Interviewer: The target is an XRE family transcriptional regulator: MEDVAAIGAGIRRARKDAGITQRTLADLTGTSPRTIHAIETGTGNPSLATVVAAANAVGLHLRTADD

The starting nanobody, numbered sequentially along its chain, is: EVQLVESGGRLVRTGGSLRLSCAASGDTFNIVEMGWFRQAPGKEREVVAEISVENGAAWHADFVKGRFTISRDNAKNTVYLQMNSLKPEDTAVYYCAADEYNEESYWYEHWGQGTQVTVSS

Here is the predicted structure of the unmutated complex.
């Protein structure tokens, strides 16, 4: 739960830093602005593939960590 | 119309702690995120921390992780920034900001007037 929220918040900040809208990110990843919003707030049930695509589109690479 | 009022900024010593508050009032129904930004003299304004109004998900900039914590009080439309282990580099005007859901923008639309935090040696 905490990781889902943290990943979403990180994607949202990276998107804003890149200067792109939720609509643009949705277009880049083949999804909807509502799905992007859900990813960024850690809500809904988006697929892992979609979350990774959104992260990659804003320059993030998800990986596992042991801490 | 949304109004944001920061409070709590003051002079503190290195290593000290301080809690900033930001009260949101007015037409707050559409606010989905609030955050803290800071601007030191001669520098650009930078994001410090953000929190989702919808579910409390928080993000903190790397330069404050472990030292600052953003939180909110749902009942009062108020966000806080707990600042611990303060350093002289944290000296800045701190601004509260609020964002409404808008899939066509990437900037914060509402800003407070700022509260001065000064950290002395």

Designer: Every structure and outcome here is a computed prediction, not a measurement.

Interviewer: The first mutant changes the binder's glutamate 50 to arginine and tyrosine 101 to glutamine. Is it a better binder than the starting template?

Designer: No, it's predicted to be poorer. In the template, Glu50 in CDR2 forms salt bridges with target Arg13 and Lys16, while Tyr101 in CDR3 rests against target Arg34 and His37. The mutant cannot be placed reliably. Arginine facing two positive residues suggests repulsion, but this pair doesn't separate the mutations' effects.

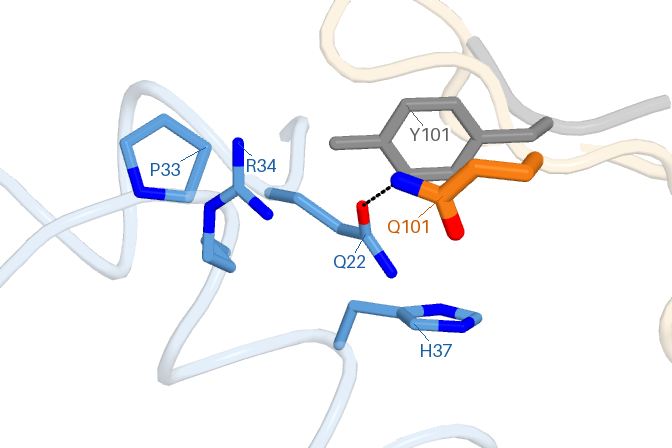
Tyrosine 101 to glutamine, with the old side chain gray, the new one orange, and target Gln22, Pro33, Arg34 and His37 blue. The close-ups each come from a single predicted structure, whose polar contacts are dashed; the text goes by what most predictions agree on, which may be fewer bonds.

Interviewer: Is tyrosine 101 to aspartate harmful or helpful?

Designer: Harmful, the prediction says, and no dependable binding position emerges. An acid might seem to suit target Arg34, but aspartate is short and costly to strip of water, so it may replace the ring's packing poorly.

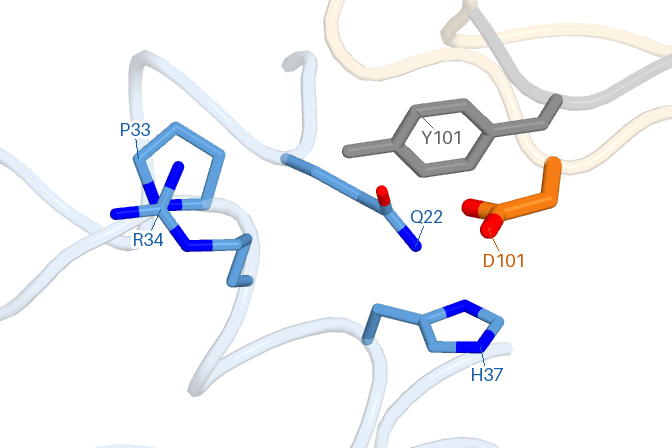
Tyrosine 101 to aspartate, beside target Arg34 and His37.

Interviewer: Judge tyrosine 101 to arginine: does binding drop?

Designer: Yes, predicted binding drops, again without a clear docking arrangement. Target Arg34 could repel it. Since both charges fare worse, I infer that this position prefers a neutral side chain.

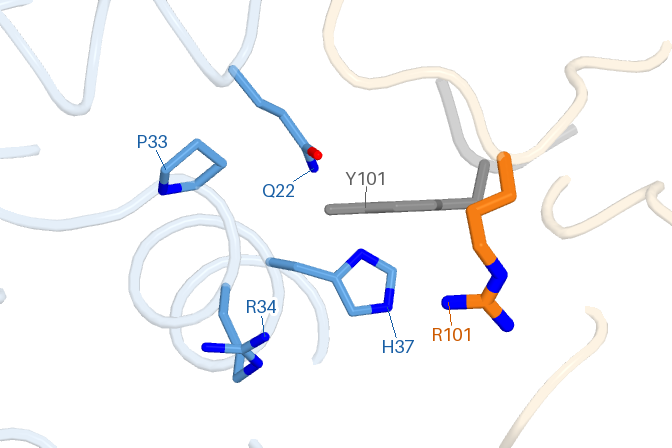
Tyrosine 101 to arginine, beside target Arg34 and His37.

Interviewer: Does serine 52 to isoleucine leave affinity intact?

Designer: Predicted affinity actually increases, and this becomes the template. The CDR2 serine only grazes target Thr41, whereas isoleucine packs against it, probably because the larger hydrophobic side chain fills spare room. Elsewhere, binder Val32 gains contact with target His37, and binder Trp59 loses contact with target Ala9.

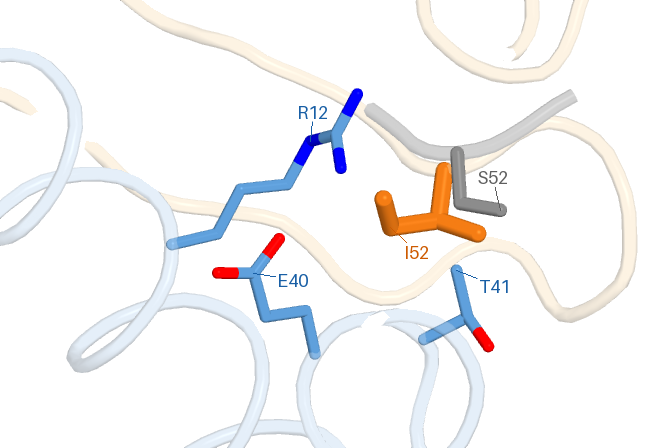
Serine 52 to isoleucine, near target Arg12, Glu40 and Thr41.

Interviewer: Does aspartate 99 to glutamate make a better binder than this template?

Designer: No, they're predicted to be on par, so aspartate stays. Either acid at this CDR3 position pairs with target Arg12 and Lys16, whose flexible side chains presumably accommodate the extra length.

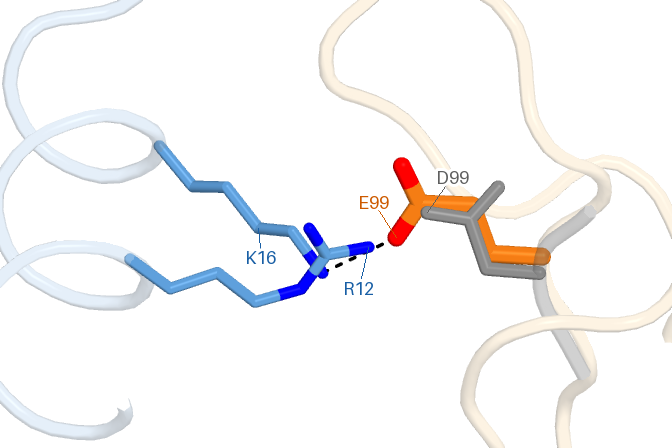
Aspartate 99 to glutamate, with target Arg12 and Lys16.

Interviewer: Is aspartate 99 to glutamate together with tyrosine 106 to valine harmful or helpful?

Designer: Neither, by the prediction, and the template stands. Glu99 keeps the same salt bridges. Further along CDR3, valine covers target Lys16, Gly19 and Ile20 as tyrosine does, and also meets Thr21. A smaller hydrophobic group seems adequate in this setting.

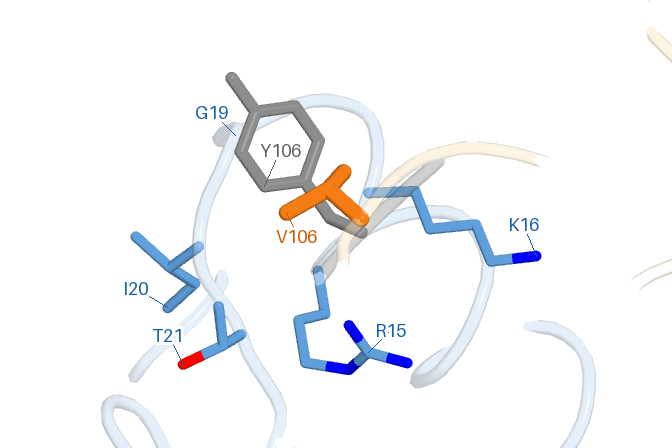
Tyrosine 106 to valine, with target Lys16, Gly19, Ile20 and Thr21.

Interviewer: Judge valine 32 to glutamine with glutamate 50 to glycine: does binding drop?

Designer: Yes, modelled binding drops. In CDR1, Gln32 still lies against target His37 and adds a hydrogen bond to it, but Gly50 gives up the salt bridges to target Arg13 and Lys16. Binder Glu33, Val47 and Glu103 also lose links to target Lys16, Arg13 and Gln22, respectively. New contacts from binder Glu54, Tyr106 and Tyr108 apparently don't compensate. The missing acid is a plausible cause, though it isn't isolated.

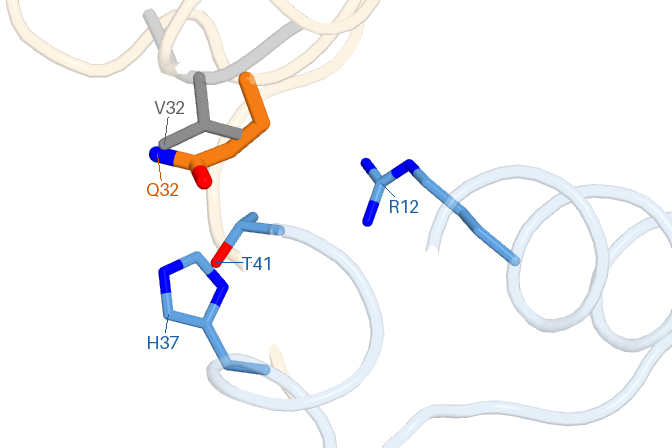
Valine 32 to glutamine, near target Arg12, His37 and Thr41.

Interviewer: Do tyrosine 106 to leucine and tyrosine 108 to glutamine leave affinity intact?

Designer: No, predicted affinity falls sharply. In the template's CDR3, Tyr106 lies across target Lys16, Gly19 and Ile20, while Tyr108 just brushes target Arg13 and Lys16. With no trustworthy structure for the mutant complex, I can't say which replacement matters.

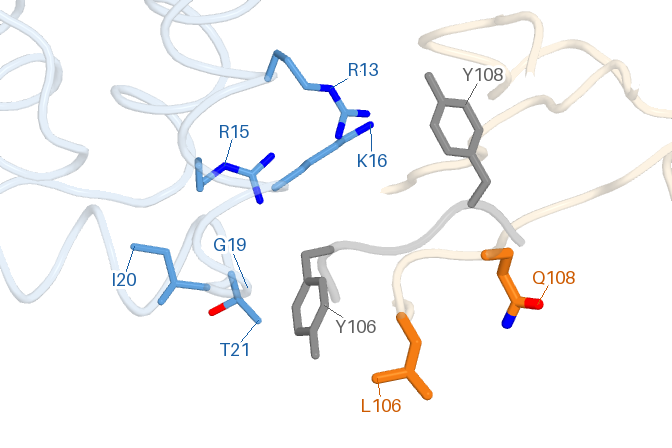
Tyrosine 106 to leucine and tyrosine 108 to glutamine, laid onto the template's pose near target Arg13, Lys16, Gly19 and Ile20.

Interviewer: Is the mutant with glutamate 54 to valine and glutamate 104 to aspartate a better binder than the template?

Designer: Yes, it's predicted to be better, and both mutations carry forward. In CDR2, Glu54 skims target Thr43, and valine skims both Thr41 and Thr43. In CDR3, Asp104 keeps the salt bridge to target Arg23 but loses glutamate's packing against it. These contacts don't explain the gain, and neither mutation can take the credit alone.

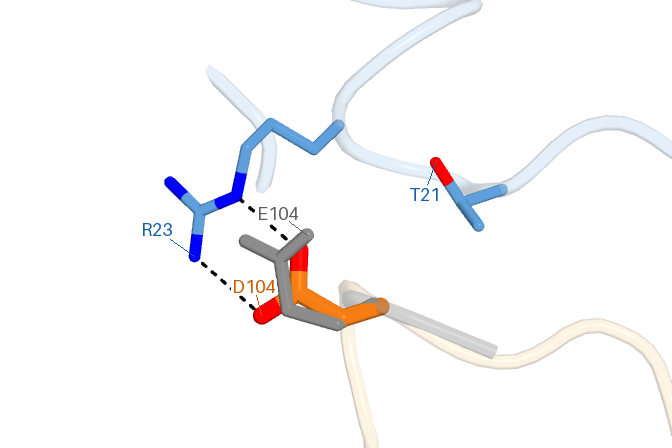
Glutamate 104 to aspartate, with target Thr21 and Arg23.

Interviewer: Is glutamate 100 to leucine with aspartate 104 to tyrosine harmful or helpful?

Designer: Very harmful, according to the prediction, and the binder's placement becomes uncertain. Glu100 in CDR3 has no consistent target partner, but Asp104 has that salt bridge to Arg23, which tyrosine cannot make. Removing two acids may also weaken attraction to this positive surface.

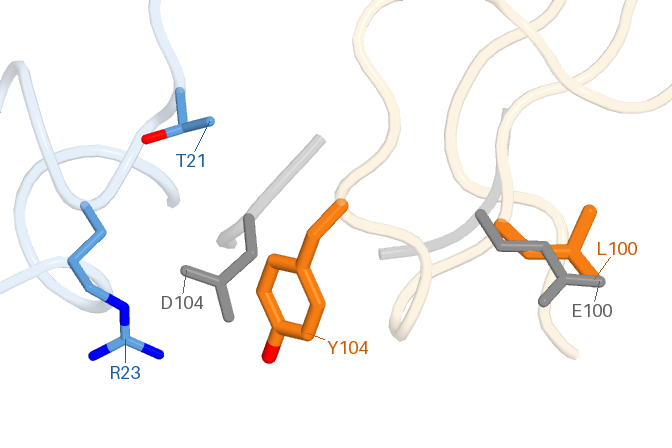
Aspartate 104 to tyrosine and glutamate 100 to leucine, laid onto the template's pose with target Thr21 and Arg23.

Interviewer: Does tyrosine 101 to glutamine on its own leave affinity intact?

Designer: Yes, predicted affinity is intact, and the template keeps tyrosine. Glutamine preserves the packing against target His37 and hydrogen bonds to it and to target Gln22, although binder Glu33 stops packing against target Arg12. So a neutral side chain can serve without a ring. That points toward Arg50 as the trouble in the first mutant, though the template has since changed.

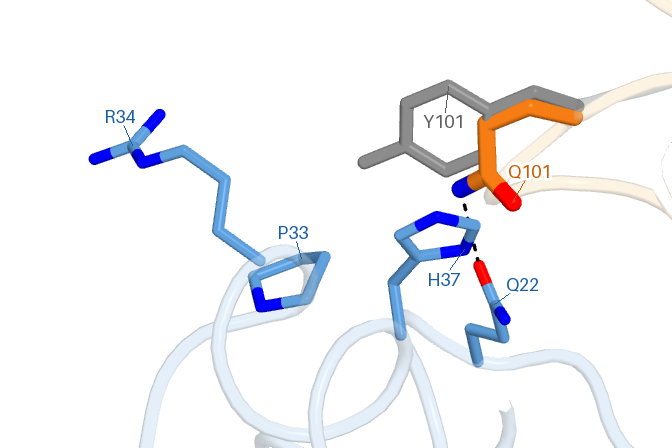
Tyrosine 101 to glutamine, with target Gln22 and His37.

Interviewer: Do glutamate 103 to arginine and tyrosine 106 to glutamate make a better binder?

Designer: No, a far poorer one is predicted, with no reliable bound arrangement. Glu103 in CDR3 makes backbone hydrogen bonds with the target backbone at Gln22 and Arg23, forms a salt bridge with Arg23 and leans on Pro33. Arginine reverses its charge, while Glu106 puts a charge where tyrosine packs. Either could hurt.

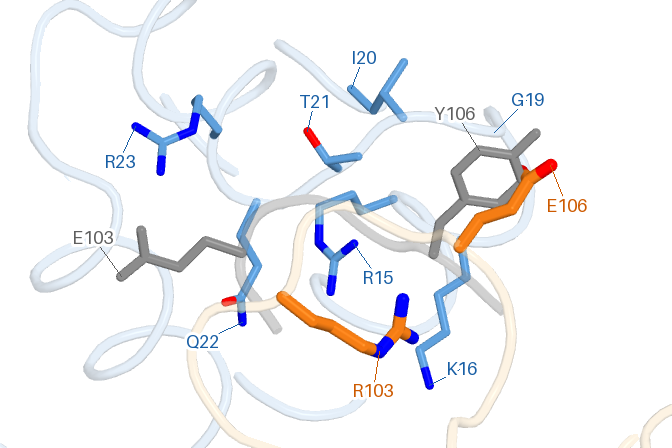
Glutamate 103 to arginine and tyrosine 106 to glutamate, near target Lys16, Gly19, Ile20, Gln22 and Arg23.

Interviewer: Is asparagine 55 to aspartate with tyrosine 108 to phenylalanine harmful or helpful?

Designer: Strongly harmful in the prediction, which leaves the docking unresolved. Asn55 in CDR2 hydrogen bonds to the backbone of target Thr41. If its amide is the donor, aspartate cannot substitute. Phenylalanine, meanwhile, removes the hydroxyl of binder Tyr108. Both changes look conservative, yet each takes away a hydrogen bond donor.

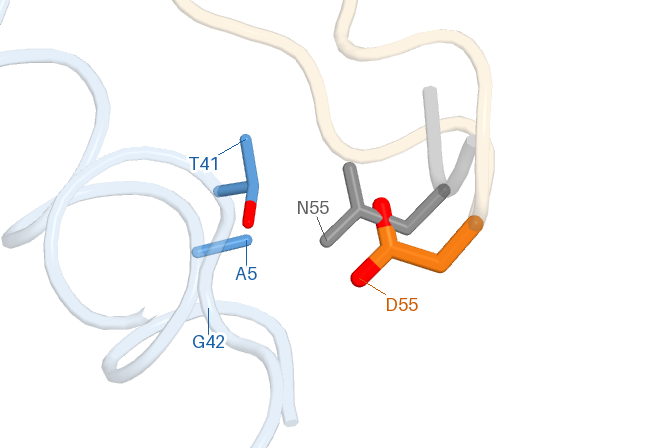
Asparagine 55 to aspartate, near target Ala5, Thr41 and Gly42.

Interviewer: Judge serine 105 to threonine with tyrosine 106 to tryptophan: does binding drop?

Designer: No, predicted binding climbs, and this becomes the template. At 105 in CDR3, either residue only grazes target Arg15 and Thr21. Trp106 keeps the packing against target Gly19 and Ile20, gives up Lys16, and adds a hydrogen bond to the Gly19 backbone. Binder Glu33 loses its packing against target Arg12. The new hydrogen bond may help, but the gain belongs to the pair.

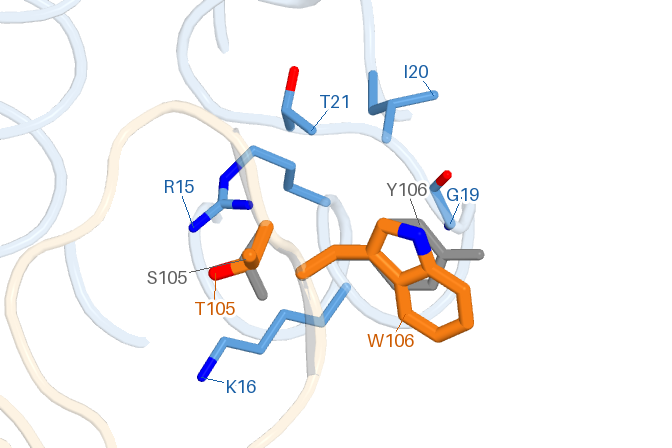
Tyrosine 106 to tryptophan and serine 105 to threonine, with target Arg15, Gly19, Ile20 and Thr21.

Interviewer: Does valine 32 to alanine leave affinity intact?

Designer: No, computed affinity drops steeply. Valine sits against target His37, whereas alanine hardly reaches it or target Arg12. Binder Glu33 regains its packing against Arg12, but that seems a poor exchange for valine's bulk against the histidine ring.

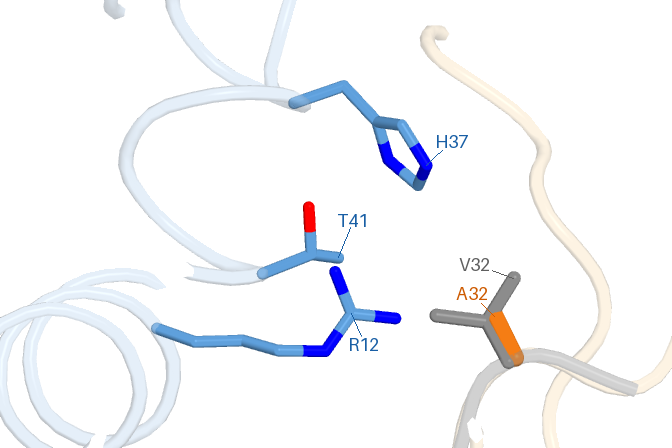
Valine 32 to alanine, near target Arg12, His37 and Thr41.

Interviewer: Is the tryptophan 106 to tyrosine version a better binder than the template?

Designer: No, they're modelled as about equal, so tryptophan stays. Tyrosine loses the hydrogen bond to target Gly19 but recovers contact with target Lys16, perhaps an even trade. Thr105 is still present, which cautions against crediting the earlier gain to tryptophan alone.

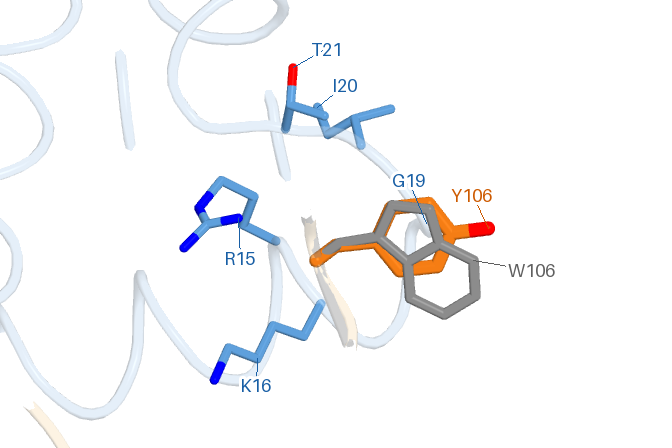
Tryptophan 106 to tyrosine, with target Lys16, Gly19 and Ile20.

Interviewer: Is tyrosine 108 to histidine harmful or helpful?

Designer: Severely harmful, as predicted here, with no convincing placement on the target. Tyr108's faint contact with target Arg13 and Lys16 doesn't explain so large an effect. It might support the shape of CDR3, which would also fit the large losses in the double mutants carrying glutamine or phenylalanine there.

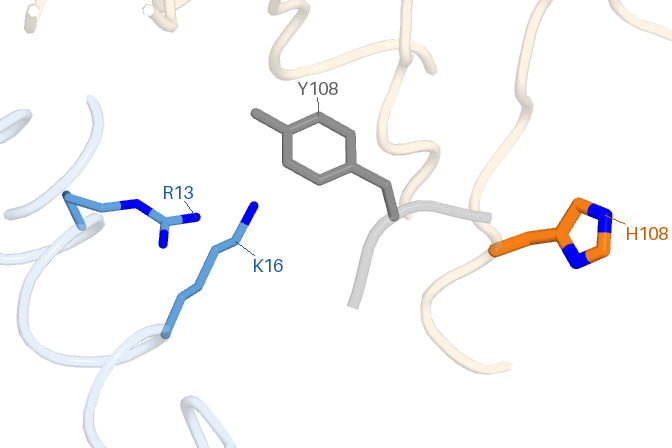
Tyrosine 108 to histidine, laid onto the template's pose beside target Arg13 and Lys16.

Interviewer: Judge tryptophan 106 to valine: does binding drop?

Designer: Yes, it's expected to drop. Valine touches target Lys16, Gly19, Ile20 and Thr21, and binder Glu33, Val54 and Asp104 gain packing, but the hydrogen bond to Gly19 disappears. Losing that bond and the broad ring may outweigh the additions. Still, valine matches tyrosine in the earlier mutant with Glu99, so its cost may depend on the surrounding sequence.

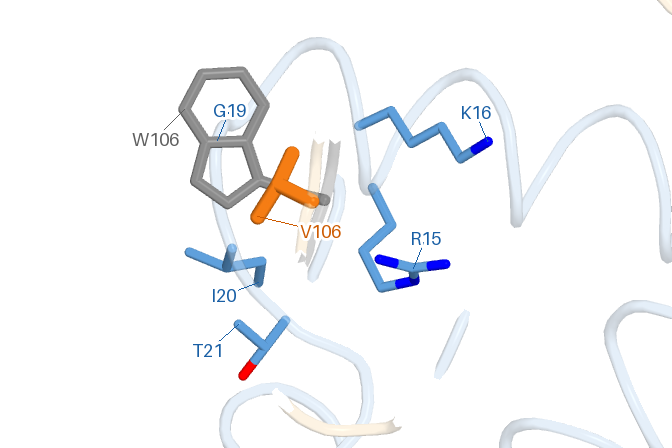
Tryptophan 106 to valine, with target Lys16, Gly19, Ile20 and Thr21.

Interviewer: Which design ranks best overall?

Designer: The current template: EVQLVESGGRLVRTGGSLRLSCAASGDTFNIVEMGWFRQAPGKEREVVAEIIVVNGAAWHADFVKGRFTISRDNAKNTVYLQMNSLKPEDTAVYYCAADEYNEDTWWYEHWGQGTQVTVSS

It carries serine 52 to isoleucine, glutamate 54 to valine, glutamate 104 to aspartate, serine 105 to threonine and tyrosine 106 to tryptophan. It is predicted to bind far better than the start, with moderate confidence in the modelled interface.

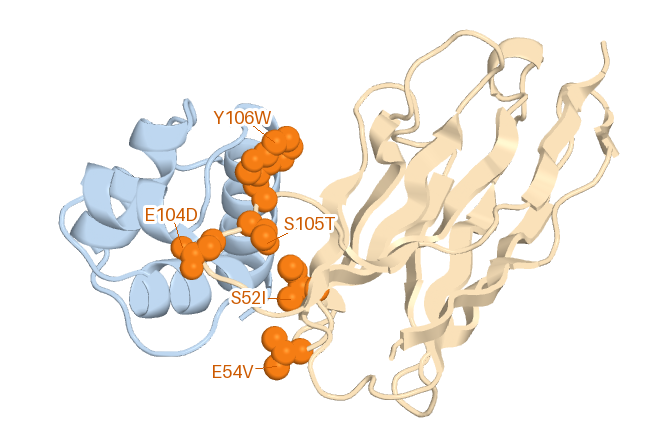
The whole final complex, with the target pale blue, the binder pale orange, and side chains that differ from the start as orange spheres.

Interviewer: What does this target want from a binder?

Designer: The predictions favor acids facing its positive side chains. Binder Glu33 and Asp99 pair with target Arg12 and Lys16, Glu50 with target Arg13, and Glu103 and Asp104 with target Arg23. Either acid serves at 99.

Around those charges, they favor uncharged packing: valine at 32 and tyrosine or glutamine at 101 against target His37, isoleucine at 52 against target Thr41, and tryptophan or tyrosine at 106 over target Gly19 and Ile20. Binder Val47 and Trp59 rest on target Arg13, and Ala57 on target Ala5, though no mutant probes them. Binder Asn55 and Glu103 add hydrogen bonds to the target's backbone.

They disfavor a charge at 101, shrinking 32 to alanine, and replacing Tyr108, however peripheral it looks. On the weaker evidence of double mutants, they also argue against removing the acids at 50, 103 and 104, or introducing one at 55 or 106.